Q: What is the target, and where does the binder sit?

A: It is a pectinesterase inhibitor domain-containing protein from the plant order Rosales. An 80-residue minibinder lays two helices across a mostly helical site that includes a short loop. All structures here are predictions, and each effect comes from comparing computed interfaces, with nothing measured.

Q: Here is the target: MKNFISLAFIFLIQVSLLPASQCRVYLPMDASLIDKTCEQTPNYDVCVSTLNSDPQSTGADVKGLGLIMVDAVKDKATGALNKAAELLKQSPGDQALLSCVKIYNEVLQNDVPQGSQAFTQGDSKSAEQGMNDIATEADSCESGFSSSSPLVDNNKALLDVAAVAAAIARTLP

And the starting binder: NQRLQMLRQRRQQLQQRQARVIESAEEQIKEIKEEDKKNGGENREEAEEEIEEIIEYLVFSIHKYNELLEQIEEQIEEAQ

Modelled complex:
Amino acid sequence: MKNFISLAFIFLIQVSLLPASQCRVYLPMDASLIDKTCEQTPNYDVCVSTLNSDPQSTGADVKGLGLIMVDAVKDKATGALNKAAELLKQSPGDQALLSCVKIYNEVLQNDVPQGSQAFTQGDSKSAEQGMNDIATEADSCESGFSSSSPLVDNNKALLDVAAVAAAIARTLP
Amino acid sequence: NQRLQMLRQRRQQLQQRQARVIESAEEQIKEIKEEDKKNGGENREEAEEEIEEIIEYLVFSIHKYNELLEQIEEQIEEAQ
């Protein structure tokens, strides 16, 4: 709501310089690039909330939106690693938790940087594959538990943002 | 852009050290569990204490390297 007031002010200034019949052109900001991009992802709400929470999304192109989403993947994997490490201290013999620590570290040290580089280079295929690999690794961690893991919420969040990033990668020109 | 290249090399070195700590912990725990299985659990309490010590060092190292990596990321962002 507050951001609409600032945009309306800018539009009103530009309308005063244009014929009345053209003022409508500046009002259809409802179909922003964020909105159009997120409609192409498997989770519109996660996509929009993630991008809108980052001020760098304003004015970004699709590549920039993808890089913001890779940063969100990094944040989710970092939180997951930290939680898995804390749980492992409480249960040191838990092989499934140790495997998840290894998986999350691999995501952070290899998959995230490679995905970021692929987005930066406009390499749609490599960017999509990198994000799909992260989603697969979140599932692999979850699958290591005989029942629902203590990381189920972390793995779902990581998979959701990775899947959104993969979908954004498919839209790179 | 020698500063940016140097920072990225430092990041890679820290990442590799963290990965080696994780791999070493995994290998040590595997060996302890294999020895415990071979002796029928005769020294299970000692094996569990060793695993606990390895995990405490691992968790401490993960947090330490994550803090250093966060600082490097901030410096890389500033250099860009």

What does the binder replacement set A19S/E26D/K33T do?

A: In binder helix 1, A19 has no stable contact, E26 rests on target L98 and forms a salt bridge with K102, and K33 hydrogen-bonds to the target's G93 backbone. Predicted affinity is essentially unchanged. S19 gains a hydrogen bond to target N105, D26 keeps the salt bridge, and T33 loses contact. Gains and losses may cancel, and the start remains the working design.

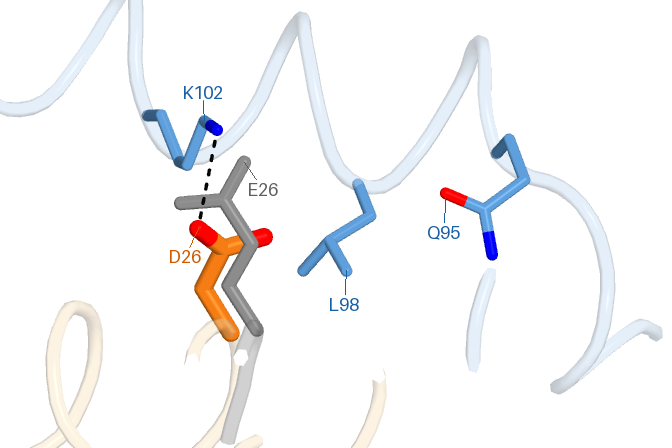
E26D near target Q95, L98 and K102, with the old side chain gray, the new one orange and target residues blue. These views use one predicted model apiece and draw its polar contacts as dashes; the text goes by what most predictions agree on, which may be fewer bonds.

Q: What about V59R/E73L?

A: In helix 2, V59 lies against target A85 and K89, while E73 has no regular partner. The pair is predicted to weaken binding greatly, leaving no reliable binding pose. Arginine may be too long, or repelled by target K89.

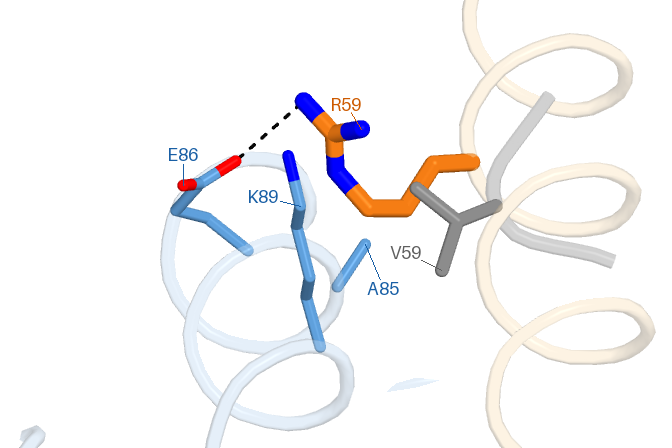
V59R beside target A85, E86 and K89.

Q: And I22Y/E26L?

A: I22 touches target K102 and N105, and E26 pairs with that same lysine. Predicted affinity decreases sharply, and the binder's placement becomes uncertain. Leucine cannot keep the salt bridge and tyrosine may crowd the target helix, but neither effect is isolated.

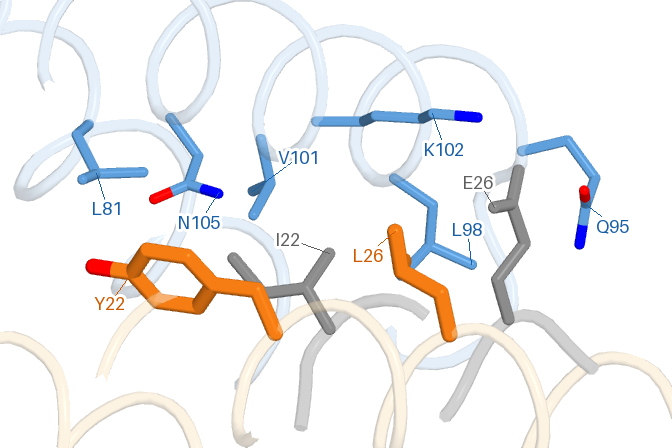
I22Y/E26L facing target L98, V101, K102 and N105.

Q: How does Q15L/L58H fare?

A: Q15 grazes target Q109, and L58 grazes target L98. This design is computed to be highly unfavorable, with no dependable pose. Such faint contacts explain little, though a polar histidine could disturb hydrophobic packing.

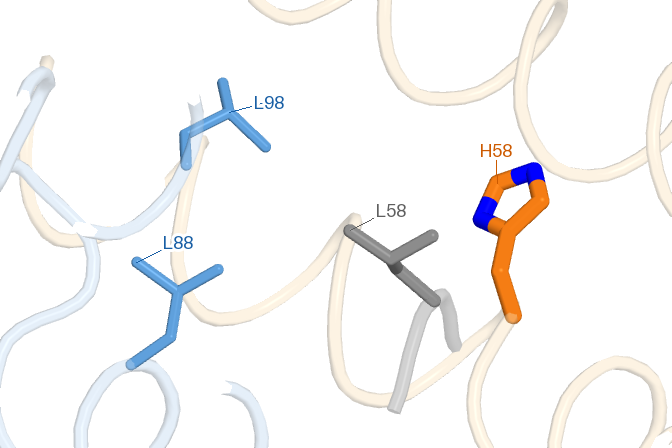
L58H laid onto the earlier pose, near target L88 and L98.

Q: What happens with A19W/I55Y/N66T?

A: A19 lacks a firm contact, I55 nestles against target L88, K89 and P92, and N66 brushes target L81. The set is predicted to diminish binding severely, and no clear complex emerges. Either new aromatic ring may need more room than the site offers.

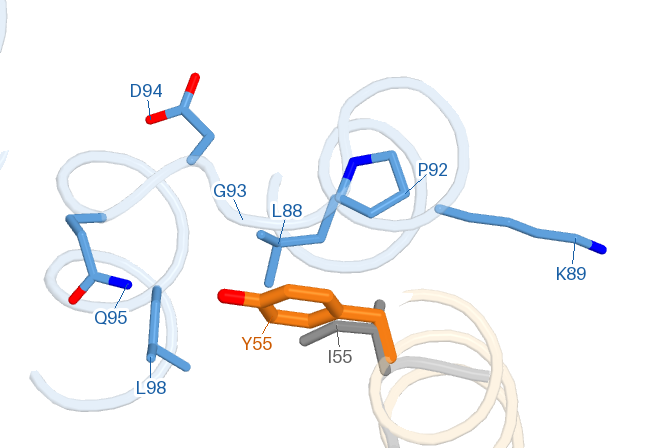
I55Y by target L88, K89, P92 and L98.

Q: And A19G/K33V?

A: Of these two, only K33 has a steady partner, the target's G93 backbone. Predicted affinity decreases steeply, without a settled pose. Valine's side chain cannot hydrogen-bond, but that contact was also lost in the neutral design containing K33T, so helix destabilization by glycine may contribute.

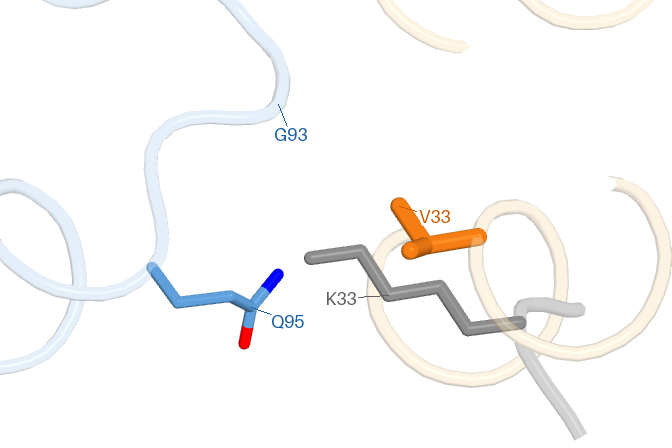
K33V opposite target G93 and Q95.

Q: What does Q15R/K33Q/I55V do?

A: Q15 skims target Q109, K33 bonds to target G93, and I55 covers target L88, K89 and P92. The result is computed to be neutral and is not kept. R15 hydrogen-bonds to target Q109 and touches P113, Q33 bonds to target G93 and Q95, and V55 retains isoleucine's partners. Added polar contacts may gain little because they compete with water.

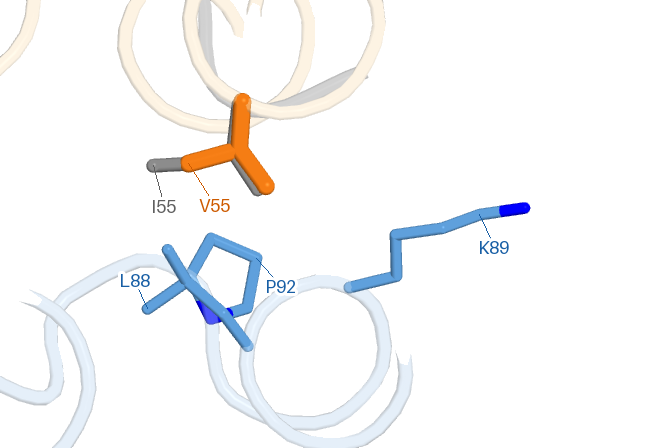
I55V against target L88, K89 and P92.

Q: How about E26G/L69I?

A: E26 meets target L98 and K102, and L69 leans on target Q109. These replacements are predicted to weaken binding greatly, leaving the pose unresolved. Glycine removes the side chain at position 26 and probably loosens helix 1.

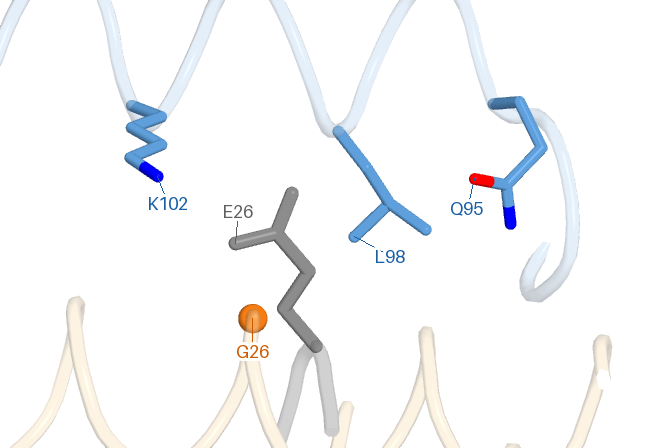
E26G near target Q95, L98 and K102.

Q: And K33N/V59Y?

A: K33 reaches target G93, while V59 sits on target A85 and K89. The pair is computed to be strongly unfavorable, with no trustworthy placement. Together with the V59R design, this suggests limited room at position 59, although both carry another replacement.

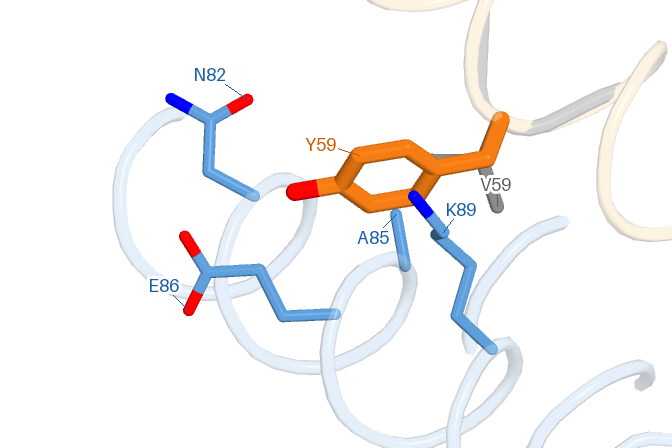
V59Y laid onto the earlier pose, by target N82, A85, E86 and K89.

Q: What comes of E23D/E26M/K33Q?

A: E23 has no lasting contact, E26 engages target L98 and K102, and K33 bonds to target G93. The combination is predicted to boost binding and becomes the working design.

The binder shifts. D23 hydrogen-bonds to target N105, M26 lies across target L98 and V101, and Q33 bonds to target Q95. Binder A19 now touches target Q109 and bonds through its backbone to N105. Binder I29 reaches target L98, while I22 leaves target K102. Flexible, nonpolar methionine plausibly suits this hydrophobic patch well enough to offset the lost salt bridge, but credit belongs to the whole set.

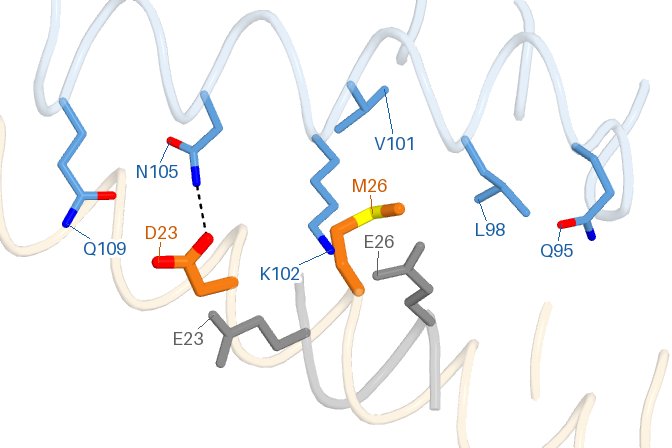
E23D/E26M facing target L98, V101, K102 and N105.

Q: From there, what does A19V/M26F/E52Y do?

A: A19 contacts target N105 and Q109, M26 covers target L98 and V101, and E52 rests on target P92. Predicted affinity decreases greatly, and no pose is reliable. All three side chains become bulkier, so crowding is a reasonable guess.

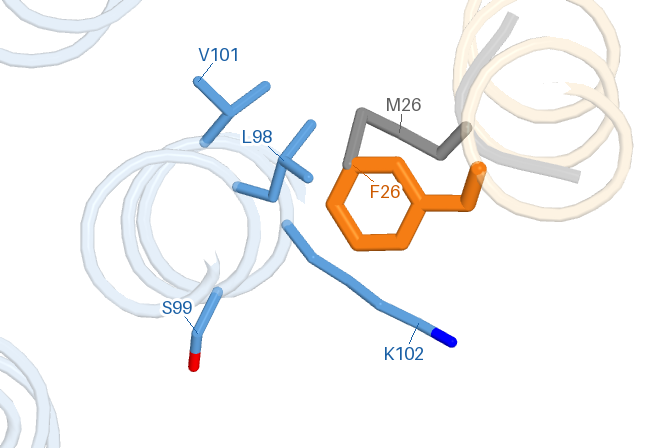
M26F by target L98, S99, V101 and K102.

Q: And I22S/I55M?

A: I22 touches target N105, and I55 meets target L88, K89 and P92. This design is predicted to diminish binding heavily, with uncertain docking. Serine gives up nonpolar surface, and methionine may fit beside the loop less well than compact, branched isoleucine or valine.

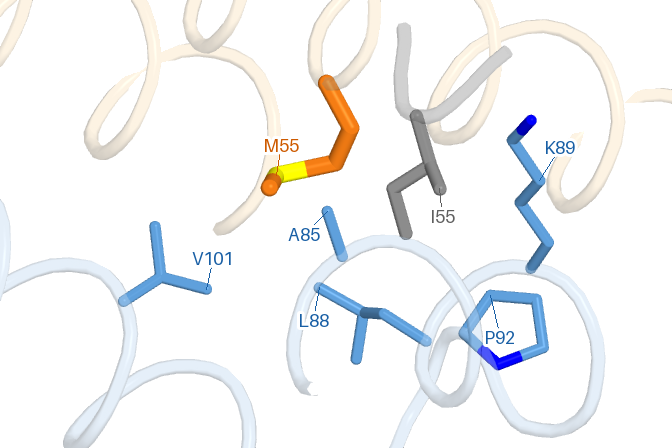
I55M among target A85, L88, K89 and P92.

Q: What about A19P/H63Y?

A: A19 touches target Q109 and its backbone bonds to N105, while binder H63 hydrogen-bonds to target E86. The change is computed to be very unfavorable, yielding no convincing complex. Proline probably distorts helix 1, and tyrosine may not reproduce histidine's bond.

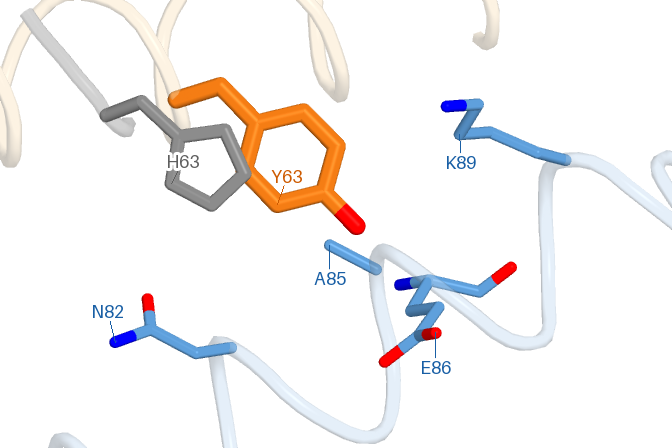
H63Y near target N82, A85, E86 and K89.

Q: How does D23E/E52K fare?

A: D23 bonds to target N105, and E52 lies against target P92. Predicted affinity decreases sharply. E23 and K52 only skim those partners, and binder A19 loses its backbone bond to target N105. The shorter aspartate may suit this pose better, though the charge reversal at position 52 could also matter.

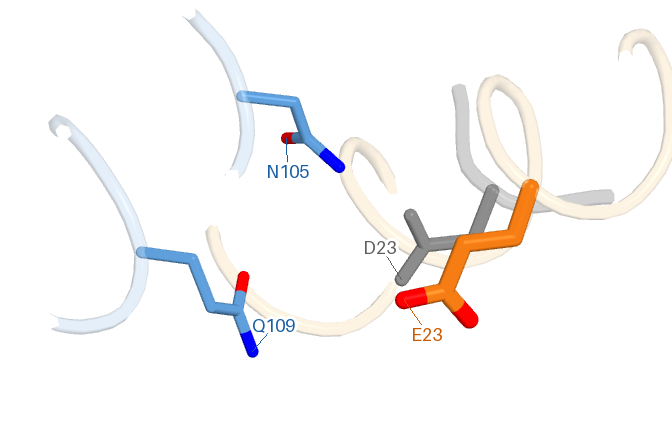
D23E beside target N105 and Q109.

Q: And M26A/Q33R?

A: M26 spans target L98 and V101, and Q33 bonds to target Q95. The pair is predicted to weaken binding severely, leaving no definite pose. Alanine is probably too small to cover the hydrophobic patch, and arginine's share is unclear.

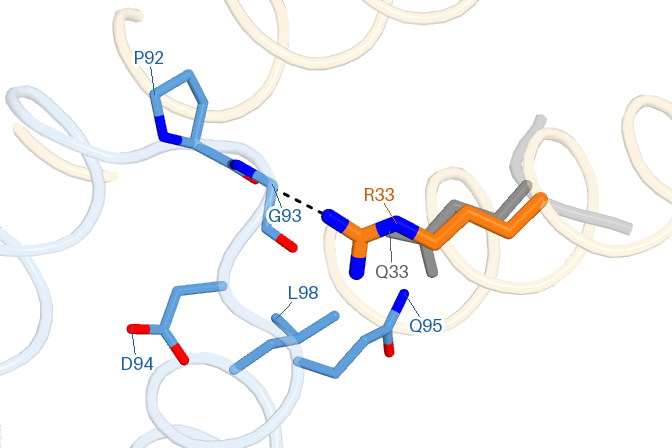
Q33R by target P92, G93, D94 and Q95.

Q: What happens with Q15D/L69H?

A: In the working design, Q15 just brushes target K74, and L69 has no consistent contact. Predicted affinity increases, and both replacements are carried forward.

The pose shifts again. D15 lies against target Q109 and forms a backbone hydrogen bond with it, while H69 has no steady partner. Binder D23 trades target N105 for a salt bridge with K102, I22 gains target V101 and K102, and A19 loses its contacts. The benefit may come from this reseating more than from either new side chain directly.

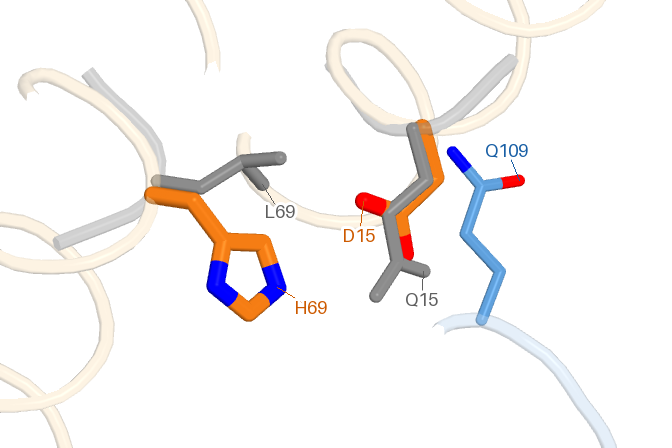
Q15D/L69H near target Q109, with the old binder laid onto the new pose.

Q: What does E31D/I55V do?

A: E31 has no stable target partner, and I55 now touches target L88 and P92. Predicted affinity stays about level, so the working design is unchanged. D31 remains unengaged, V55 keeps both contacts, and binder I62 picks up target L81. Isoleucine's extra carbon again seems dispensable.

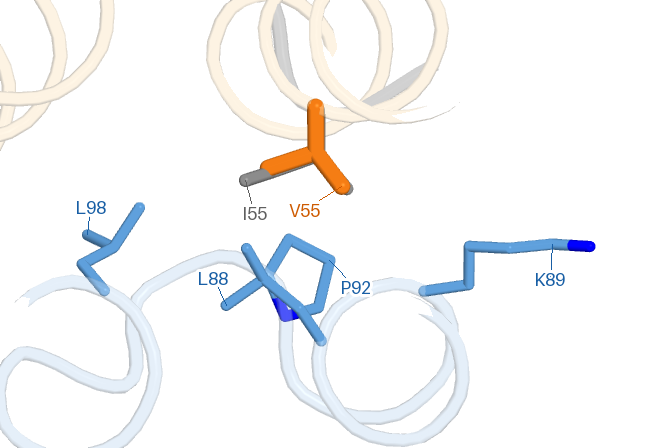
I55V beside target L88, K89, P92 and L98.

Q: Which design is best overall?

A: The one carrying Q15D/E23D/E26M/K33Q/L69H, which is predicted to bind far more strongly than the start: NQRLQMLRQRRQQLDQRQARVIDSAMEQIKEIQEEDKKNGGENREEAEEEIEEIIEYLVFSIHKYNELHEQIEEQIEEAQ

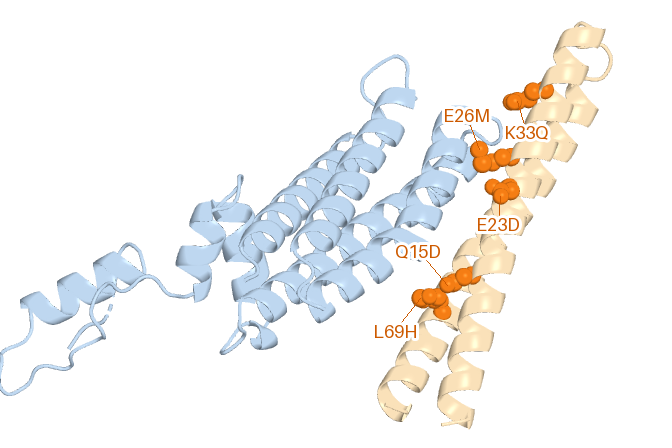
The final complex, with the target pale blue, the binder pale orange and side chains that differ from the start as orange spheres.

Q: What does this target want from a binder?

A: On helix 1, the predictions favor nonpolar I22, M26 and I29 over target L98, V101 and K102. Polar groups complete that face: D23 pairs with target K102, Q33 bonds to target G93 and Q95, and D15 meets target Q109.

On helix 2, they favor isoleucine or valine at 55 against target L88 and P92, and compact V59 against target A85 and K89. Binder I51 and E52 also cover target P92, while Y65 and N66 hydrogen-bond to target Q109 and N82, respectively.

They disfavor designs with aromatic rings at binder positions 19, 22, 26, 55 or 59, very small residues at 22 or 26, or glycine or proline within helix 1. Because every design changes several residues at once, these preferences remain inferences.